The target is the antitoxin Xre/MbcA/ParS-like toxin-binding domain-containing protein from Vibrio ishigakensis.

Target sequence: MQSQLDKSIQILSTWGANASQVEAILTSEFIQSELETRTKHIIAIQECLELLFSEQKRRVEFMAKKNKSALFPTKKPLEIISSGSLHDLEEVHAKVRSMVCI

Starting minibinder: SSLREELYREFGPPGSADGEYDPEAFASGDSRIDAIEERLRSGSAEEREVIIEILRDLRDYRGRVIRVLADENTDELRFLRRRRARVRRLLAAA

Predicted complex (target, then binder):
Amino acid sequence: MQSQLDKSIQILSTWGANASQVEAILTSEFIQSELETRTKHIIAIQECLELLFSEQKRRVEFMAKKNKSALFPTKKPLEIISSGSLHDLEEVHAKVRSMVCI
Amino acid sequence: SSLREELYREFGPPGSADGEYDPEAFASGDSRIDAIEERLRSGSAEEREVIIEILRDLRDYRGRVIRVLADENTDELRFLRRRRARVRRLLAAA
Repeated sequence: MQSQLDKSIQILSTWGANASQVEAILTSEFIQSELETRTKHIIAIQECLELLFSEQKRRVEFMAKKNKSALFPTKKPLEIISSGSLHDLEEVHAKVRSMVCI
Repeated sequence: SSLREELYREFGPPGSADGEYDPEAFASGDSRIDAIEERLRSGSAEEREVIIEILRDLRDYRGRVIRVLADENTDELRFLRRRRARVRRLLAAA
């Protein structure tokens, strides 16, 4: 079974994250409990995207392209989580989850 | 655009084949079901056929969301179950 960390890195790369962005989000300097929390959010975001979009191309477009929704009015979701802030990651997850729970 | 495309845009679930998902167009699920029920009552036979198709898609979508979120016993999940049940009753009556 692929580790949760390996899966999360693969998901980020699929969304278009470069190495610098992946390091900001999942740096090896985080303690294990912090990494577990972050990987759970990343995996959960992808699960929500799979419910919202049948094609991976559209999931990538949603994460990496500027969109006009009230949920993401200025920055692309990938750009937001690339801050490396746990709060930003949690906020993107919550917004995407709200789109699923209709 | 066709009647089918317009109804799917208005009422269809995320990821429906005939409509583009628009996050800003989201009404609450209850409000959408209320509107669907009204259109079932007042619509043409053609509209009714498409709306029944949409109801099946909404039931299936909500079923998928419930399965993904099953480990979370939240108010959101409870509301989704009630909405799915409501859609199933509309399908049974149609």

All structures and binding effects here were computed predictions, not measurements.

## Candidate 1: E20D

With E20D, the binder was predicted to bind about as strongly as the starting template. Its loop residue Glu20 had only grazed target Arg58. The shorter Asp formed a salt bridge there but also sat near target Glu61, whose like charge may have offset the benefit. The template stayed.

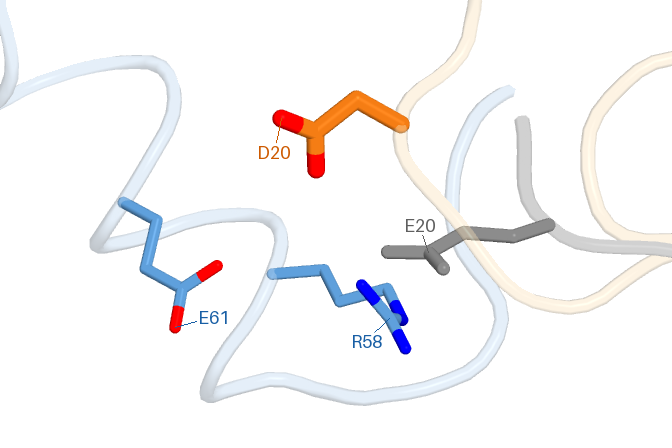
E20D near target Arg58 and Glu61, with the old binder overlaid on the new pose (old side chain gray, new orange, target residues blue). Throughout, dashed lines are the polar contacts of just the one model drawn; only those that persist from model to model count as bonds in the text.

## Candidate 2: Y21F

Y21F left predicted affinity essentially as it was. The binder's loop residue Tyr21 had rested against target Leu52 and Met99. Phe, lacking the hydroxyl, kept both and added Phe53, so either ring seemed to suit this hydrophobic patch. The swap was not kept.

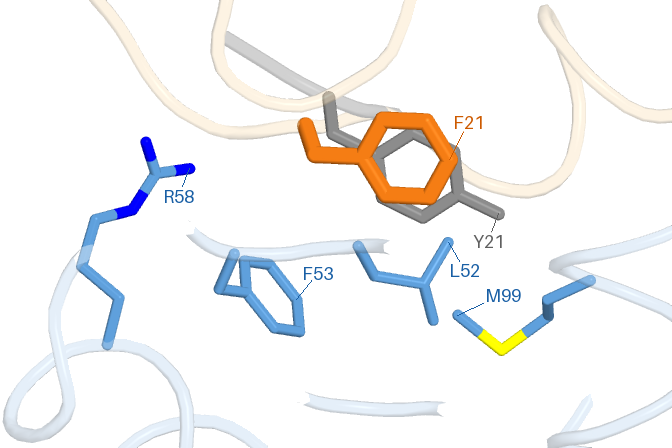
Y21F with target Leu52, Phe53, Arg58 and Met99.

## Candidate 3: L80F

The L80F variant performed on par with the template in the predictions. In binder helix 4, Leu80 had touched target Cys101, and the larger Phe reached Ile102 as well. The extra contact brought no clear advantage, and Leu stayed.

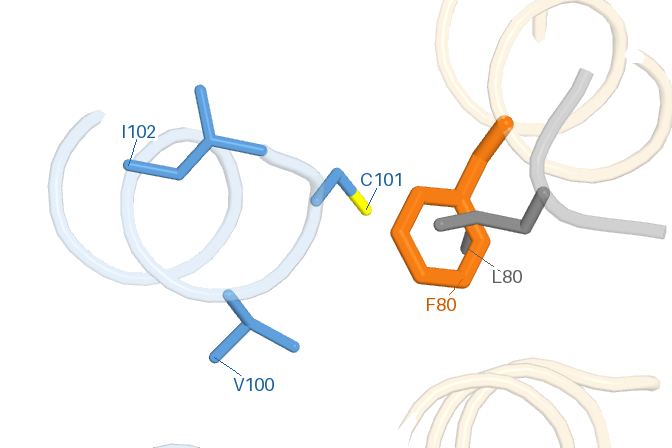
L80F with target Val100, Cys101 and Ile102.

## Candidate 4: R62L

The predicted consequence of R62L was a gain in binding. Arg62, in binder helix 3, had hydrogen-bonded to the backbone of target Ile102, which Leu only brushed. However, binder Tyr61 and Arg83 now leaned on Ile102, and Arg83 took up a hydrogen bond to its backbone. Removing the long, charged side chain may have let these neighbors close in. This became the template.

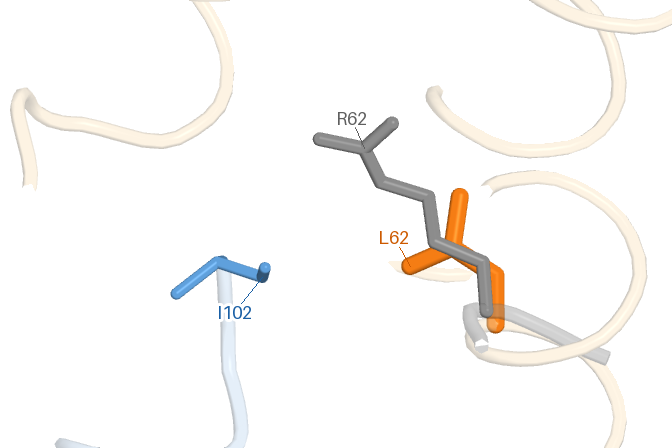
R62L beside target Ile102.

## Candidate 5: E20D+R83D

E20D+R83D was expected to strengthen binding. The binder's loop gained a salt bridge from Asp20 to target Arg58. In its helix 4, Asp83 still touched target Ile102 but lacked Arg's hydrogen bond, while Glu76 settled against target Arg97 and Ser98. E20D had been neutral on the earlier template and R83D was not tested alone, so neither could take the credit. Both were carried forward.

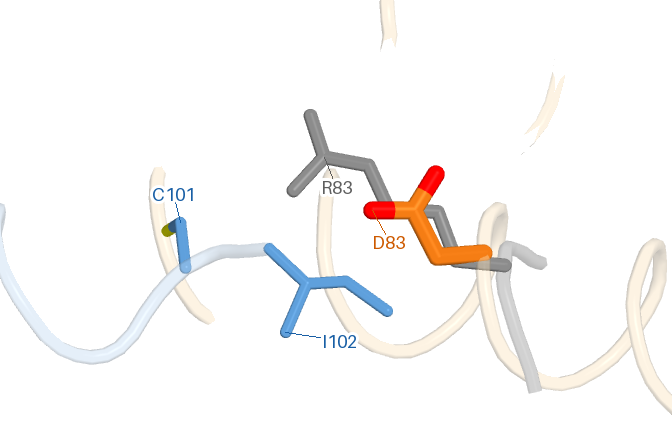
R83D with target Cys101 and Ile102.

## Candidate 6: L58V

In the predictions, L58V seemed to hurt binding. Leu58, in binder helix 3, had lain against target Ile102, and the shorter Val apparently could not reach it. Binder Glu76 also lost its packing against target Arg97 and Ser98. Leu was retained.

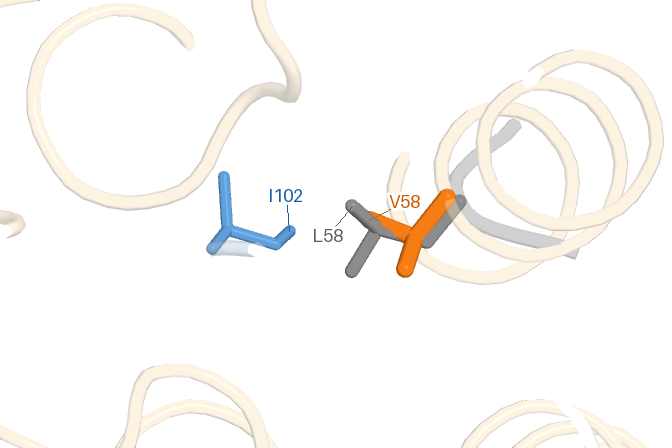
L58V beside target Ile102.

## Candidate 7: D20Y

Given D20Y, the binder was predicted to bind less strongly. Its Asp20 had paired with target Arg58, whereas the bulky, uncharged Tyr found no stable partner. This loop position seemed better served by an acid, and the template stayed.

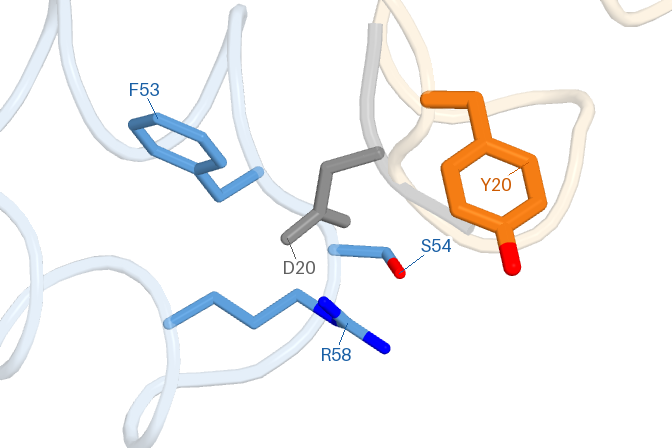
D20Y with target Phe53, Ser54 and Arg58.

## Candidate 8: E76Q

E76Q weakened predicted affinity. Glu76, in binder helix 4, had formed a salt bridge with target Arg97 and also touched Ser98 and Cys101. Gln, similar in shape but neutral, offered Arg97 a hydrogen bond instead and lost Ser98. The charge itself probably mattered, and Glu stayed.

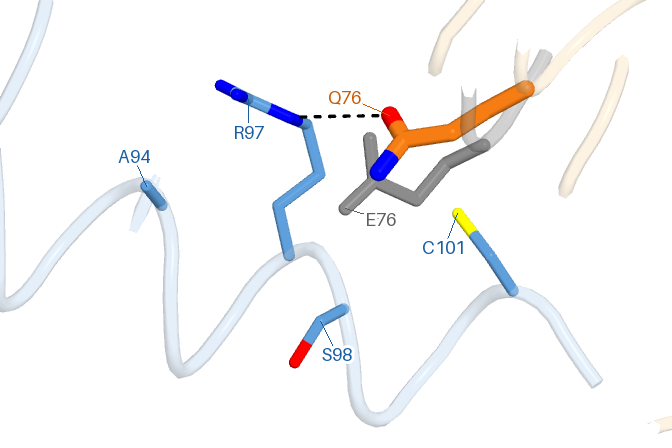
E76Q with target Ala94, Arg97, Ser98 and Cys101.

## Candidate 9: E72A

The E72A variant performed far worse than the template in the modelling. The binder's loop residue Glu72 had made another salt bridge to target Arg97, while Ala made no lasting contact. Arg97 appeared to be an anchor best held by both glutamates, and the swap was dropped.

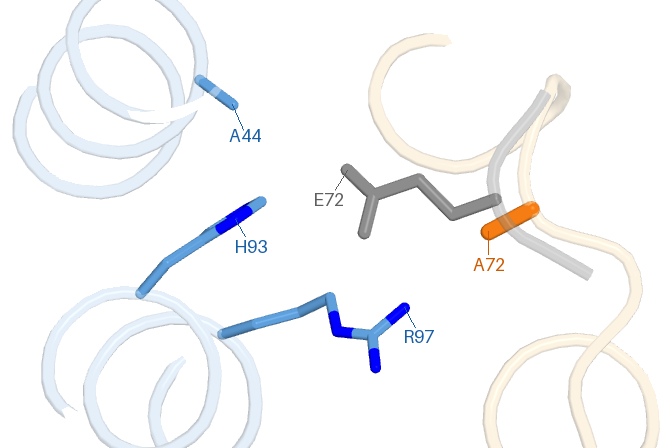
E72A with target Ala44, His93 and Arg97.

## Candidate 10: Y61F+E72K

For Y61F+E72K, the computed result was a large loss in binding. No reliable complex emerged, so only the old contacts offered clues. Phe lacked the hydroxyl with which Tyr61, in binder helix 3, had presumably bonded to the backbone of target Val100. Lys put a positive charge where Glu72 had paired with target Arg97. Either could have been responsible, and neither was kept.

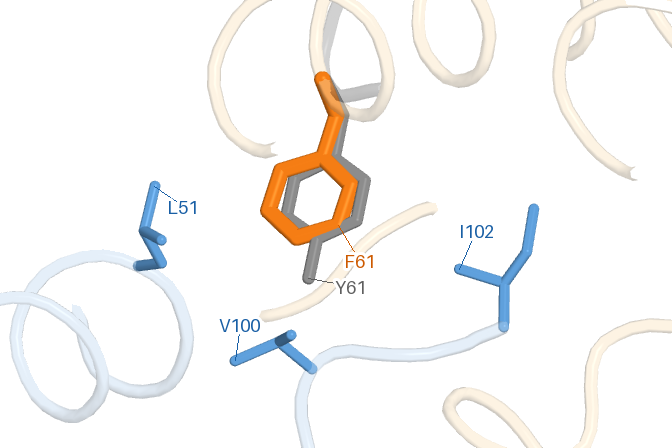
Y61F, overlaid on the earlier design's pose, with target Leu51, Val100 and Ile102.

## Candidate 11: Y21F+R32V

Y21F+R32V was expected to leave binding about unchanged. Binder residue 21 gave up a hydrogen bond to the backbone of target Cys101, but made a backbone-to-backbone one with Leu52 and added contacts with Phe53 and Met99. In binder helix 2, Val32 touched target Ile102 as Arg had. The changes may have balanced out, and the template stayed.

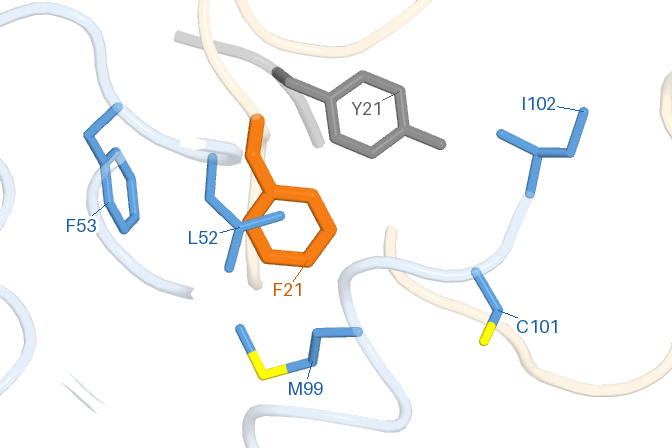
Y21F with target Leu52, Phe53, Met99, Cys101 and Ile102.

## Candidate 12: D20A+E72D

D20A+E72D appeared to hurt predicted binding badly. Binder Ala20 lost the salt bridge to target Arg58. The shorter Asp72 kept its bridge to target Arg97, but binder Glu76 lost its packing against Arg97 and Ser98. The two effects could not be separated, and both swaps were dropped.

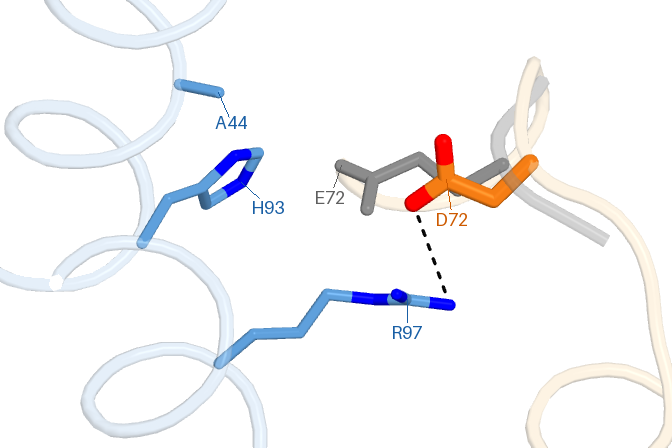
E72D with target Ala44, His93 and Arg97.

## Candidate 13: L58W

With L58W, the binder was predicted to bind far less strongly. Its Trp58 touched target Ile102 as Leu had, but its Leu62 lost that residue and its Asp20 lost target Arg58. The large ring may have shifted the pose. With Val also worse, Leu's intermediate size seemed to fit best, and it stayed.

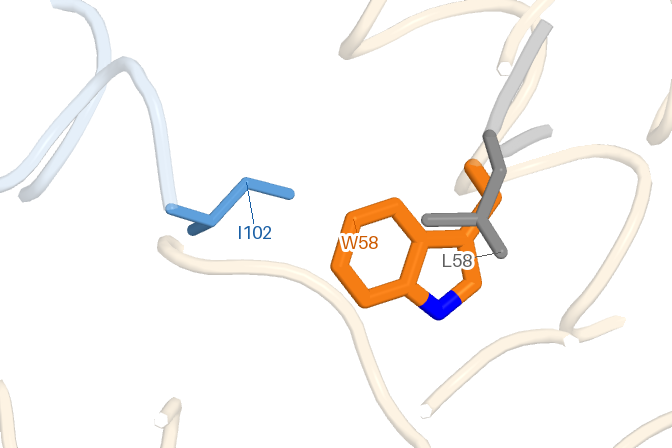
L58W beside target Ile102.

## Candidate 14: V68L

V68L lowered predicted affinity. Val68, in binder helix 3, had sat against target Leu51, whereas the longer Leu met the charged Glu47. Binder Val65 lost Leu51 too, although Arg64 picked it up. The added length probably disturbed a close hydrophobic fit, and Val was retained.

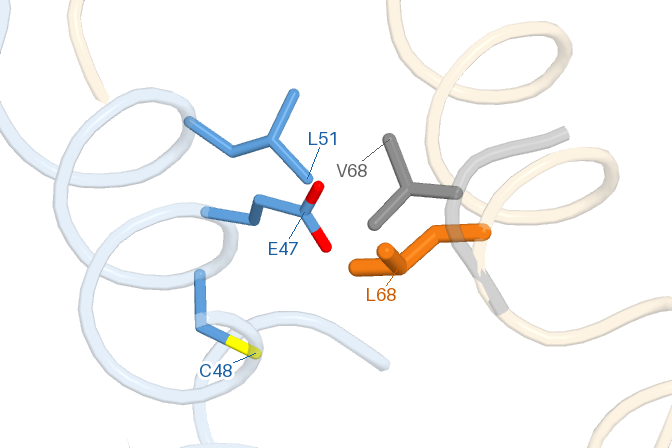
V68L with target Glu47, Cys48 and Leu51.

## Candidate 15: Y61I

The Y61I variant fared far worse than the template in the predictions, with no dependable pose. Binder Tyr61 had touched target Leu51 and Ile102 while hydrogen-bonding to the backbone of Val100. Ile had neither the ring nor the hydroxyl, which likely explained the loss. Tyr stayed.

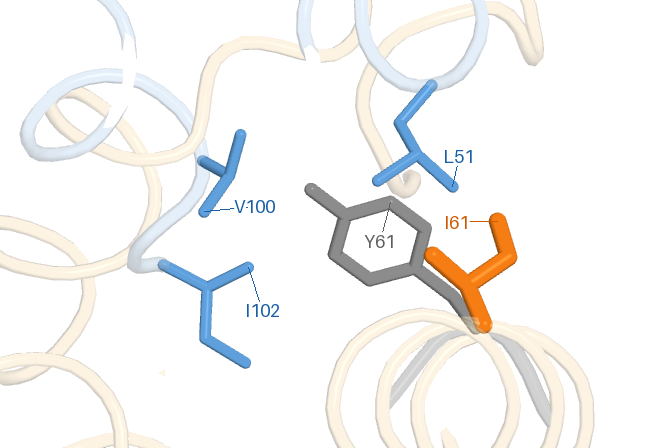
Y61I, overlaid on the earlier design's pose, with target Leu51, Val100 and Ile102.

## Candidate 16: P23V+E24L

The modelled consequence of P23V+E24L was a large loss in binding, and the complex could not be placed with confidence. In the binder's loop, Pro23 had rested on target Met99, and Glu24 had hydrogen-bonded to the backbone of target Ala70. Losing proline's rigidity, the polar side chain or both may have unsettled the loop. Neither swap was kept.

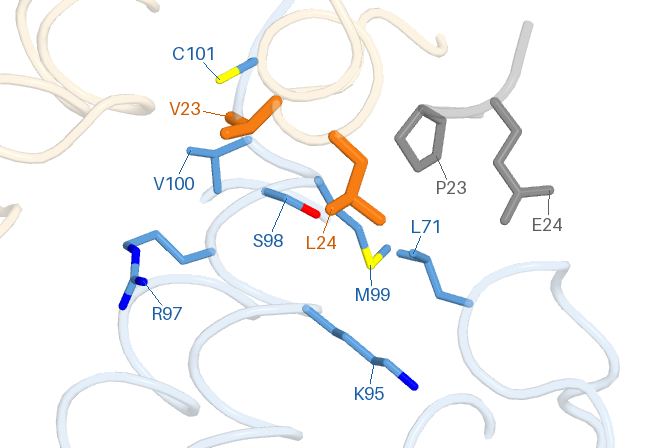
P23V+E24L, overlaid on the earlier design's pose, with target Leu71, Lys95 and the stretch from Arg97 to Cys101.

## Candidate 17: L69N

L69N was expected to weaken binding sharply, and it gave no trustworthy pose. Leu69, in binder helix 3, had lain against target Arg97, plausibly along the nonpolar part of that side chain. Polar Asn would have supplied such a surface poorly and is also less suited to a helix. The template stayed.

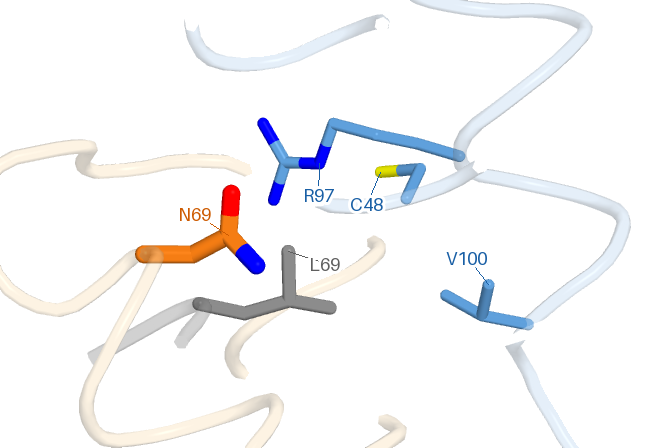
L69N with target Cys48, Arg97 and Val100.

## Candidate 18: V65A

V65A seemed to help binding in the predictions. Val65, in binder helix 3, had touched target Leu51 and Val100, and Ala kept only Leu51. However, binder Tyr61 now rested on Val100, and binder Phe79 reached target Cys101. The smaller, helix-favoring residue may have let the surfaces sit closer. The swap was kept.

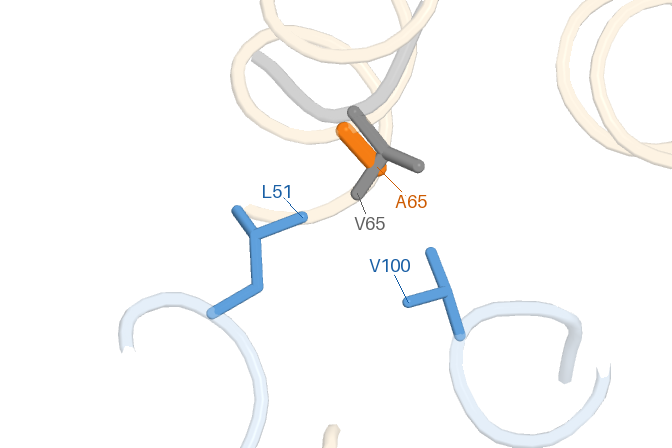
V65A with target Leu51 and Val100.

## What the predictions favored

The best design carried E20D+R62L+V65A+R83D and was predicted to bind far better than the start, with a confidently modelled interface.

Final sequence: SSLREELYREFGPPGSADGDYDPEAFASGDSRIDAIEERLRSGSAEEREVIIEILRDLRDYLGRAIRVLADENTDELRFLRRDRARVRRLLAAA

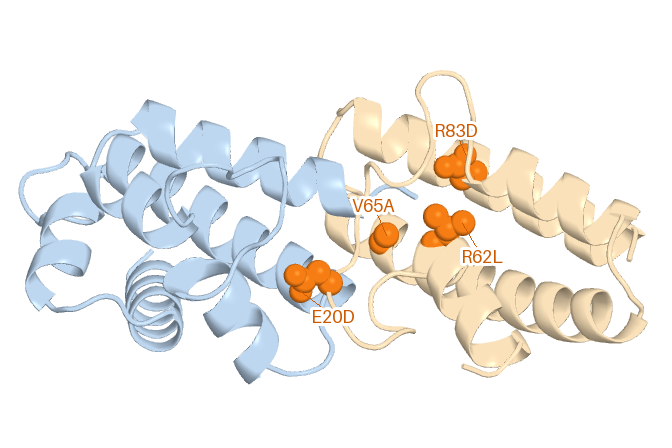
The final complex, with the target pale blue, the binder pale orange and the side chains changed from the start as orange spheres.

The predictions favored surrounding target Arg97 with the binder's acidic Glu72 and Glu76 and nonpolar Leu69. They also favored a snug fit against target Leu51 and Val100 through Ile102. There the binder did best with Tyr61 for both packing and a backbone hydrogen bond, medium-sized Leu at 58 and 62, and compact Ala65 and Val68.

Binder position 21 accepted Tyr or Phe, and position 80 accepted Leu or Phe. Asp20 and Asp83 helped as a pair, although Asp20's salt bridge to target Arg58 was not a steady contact in the final model.

The predictions argued against removing either charge facing target Arg97, making binder position 69 polar, trading Tyr61 for Ile, resizing Leu58, enlarging Val68, putting Tyr at 20, or replacing Pro23 and Glu24 together with hydrophobic residues.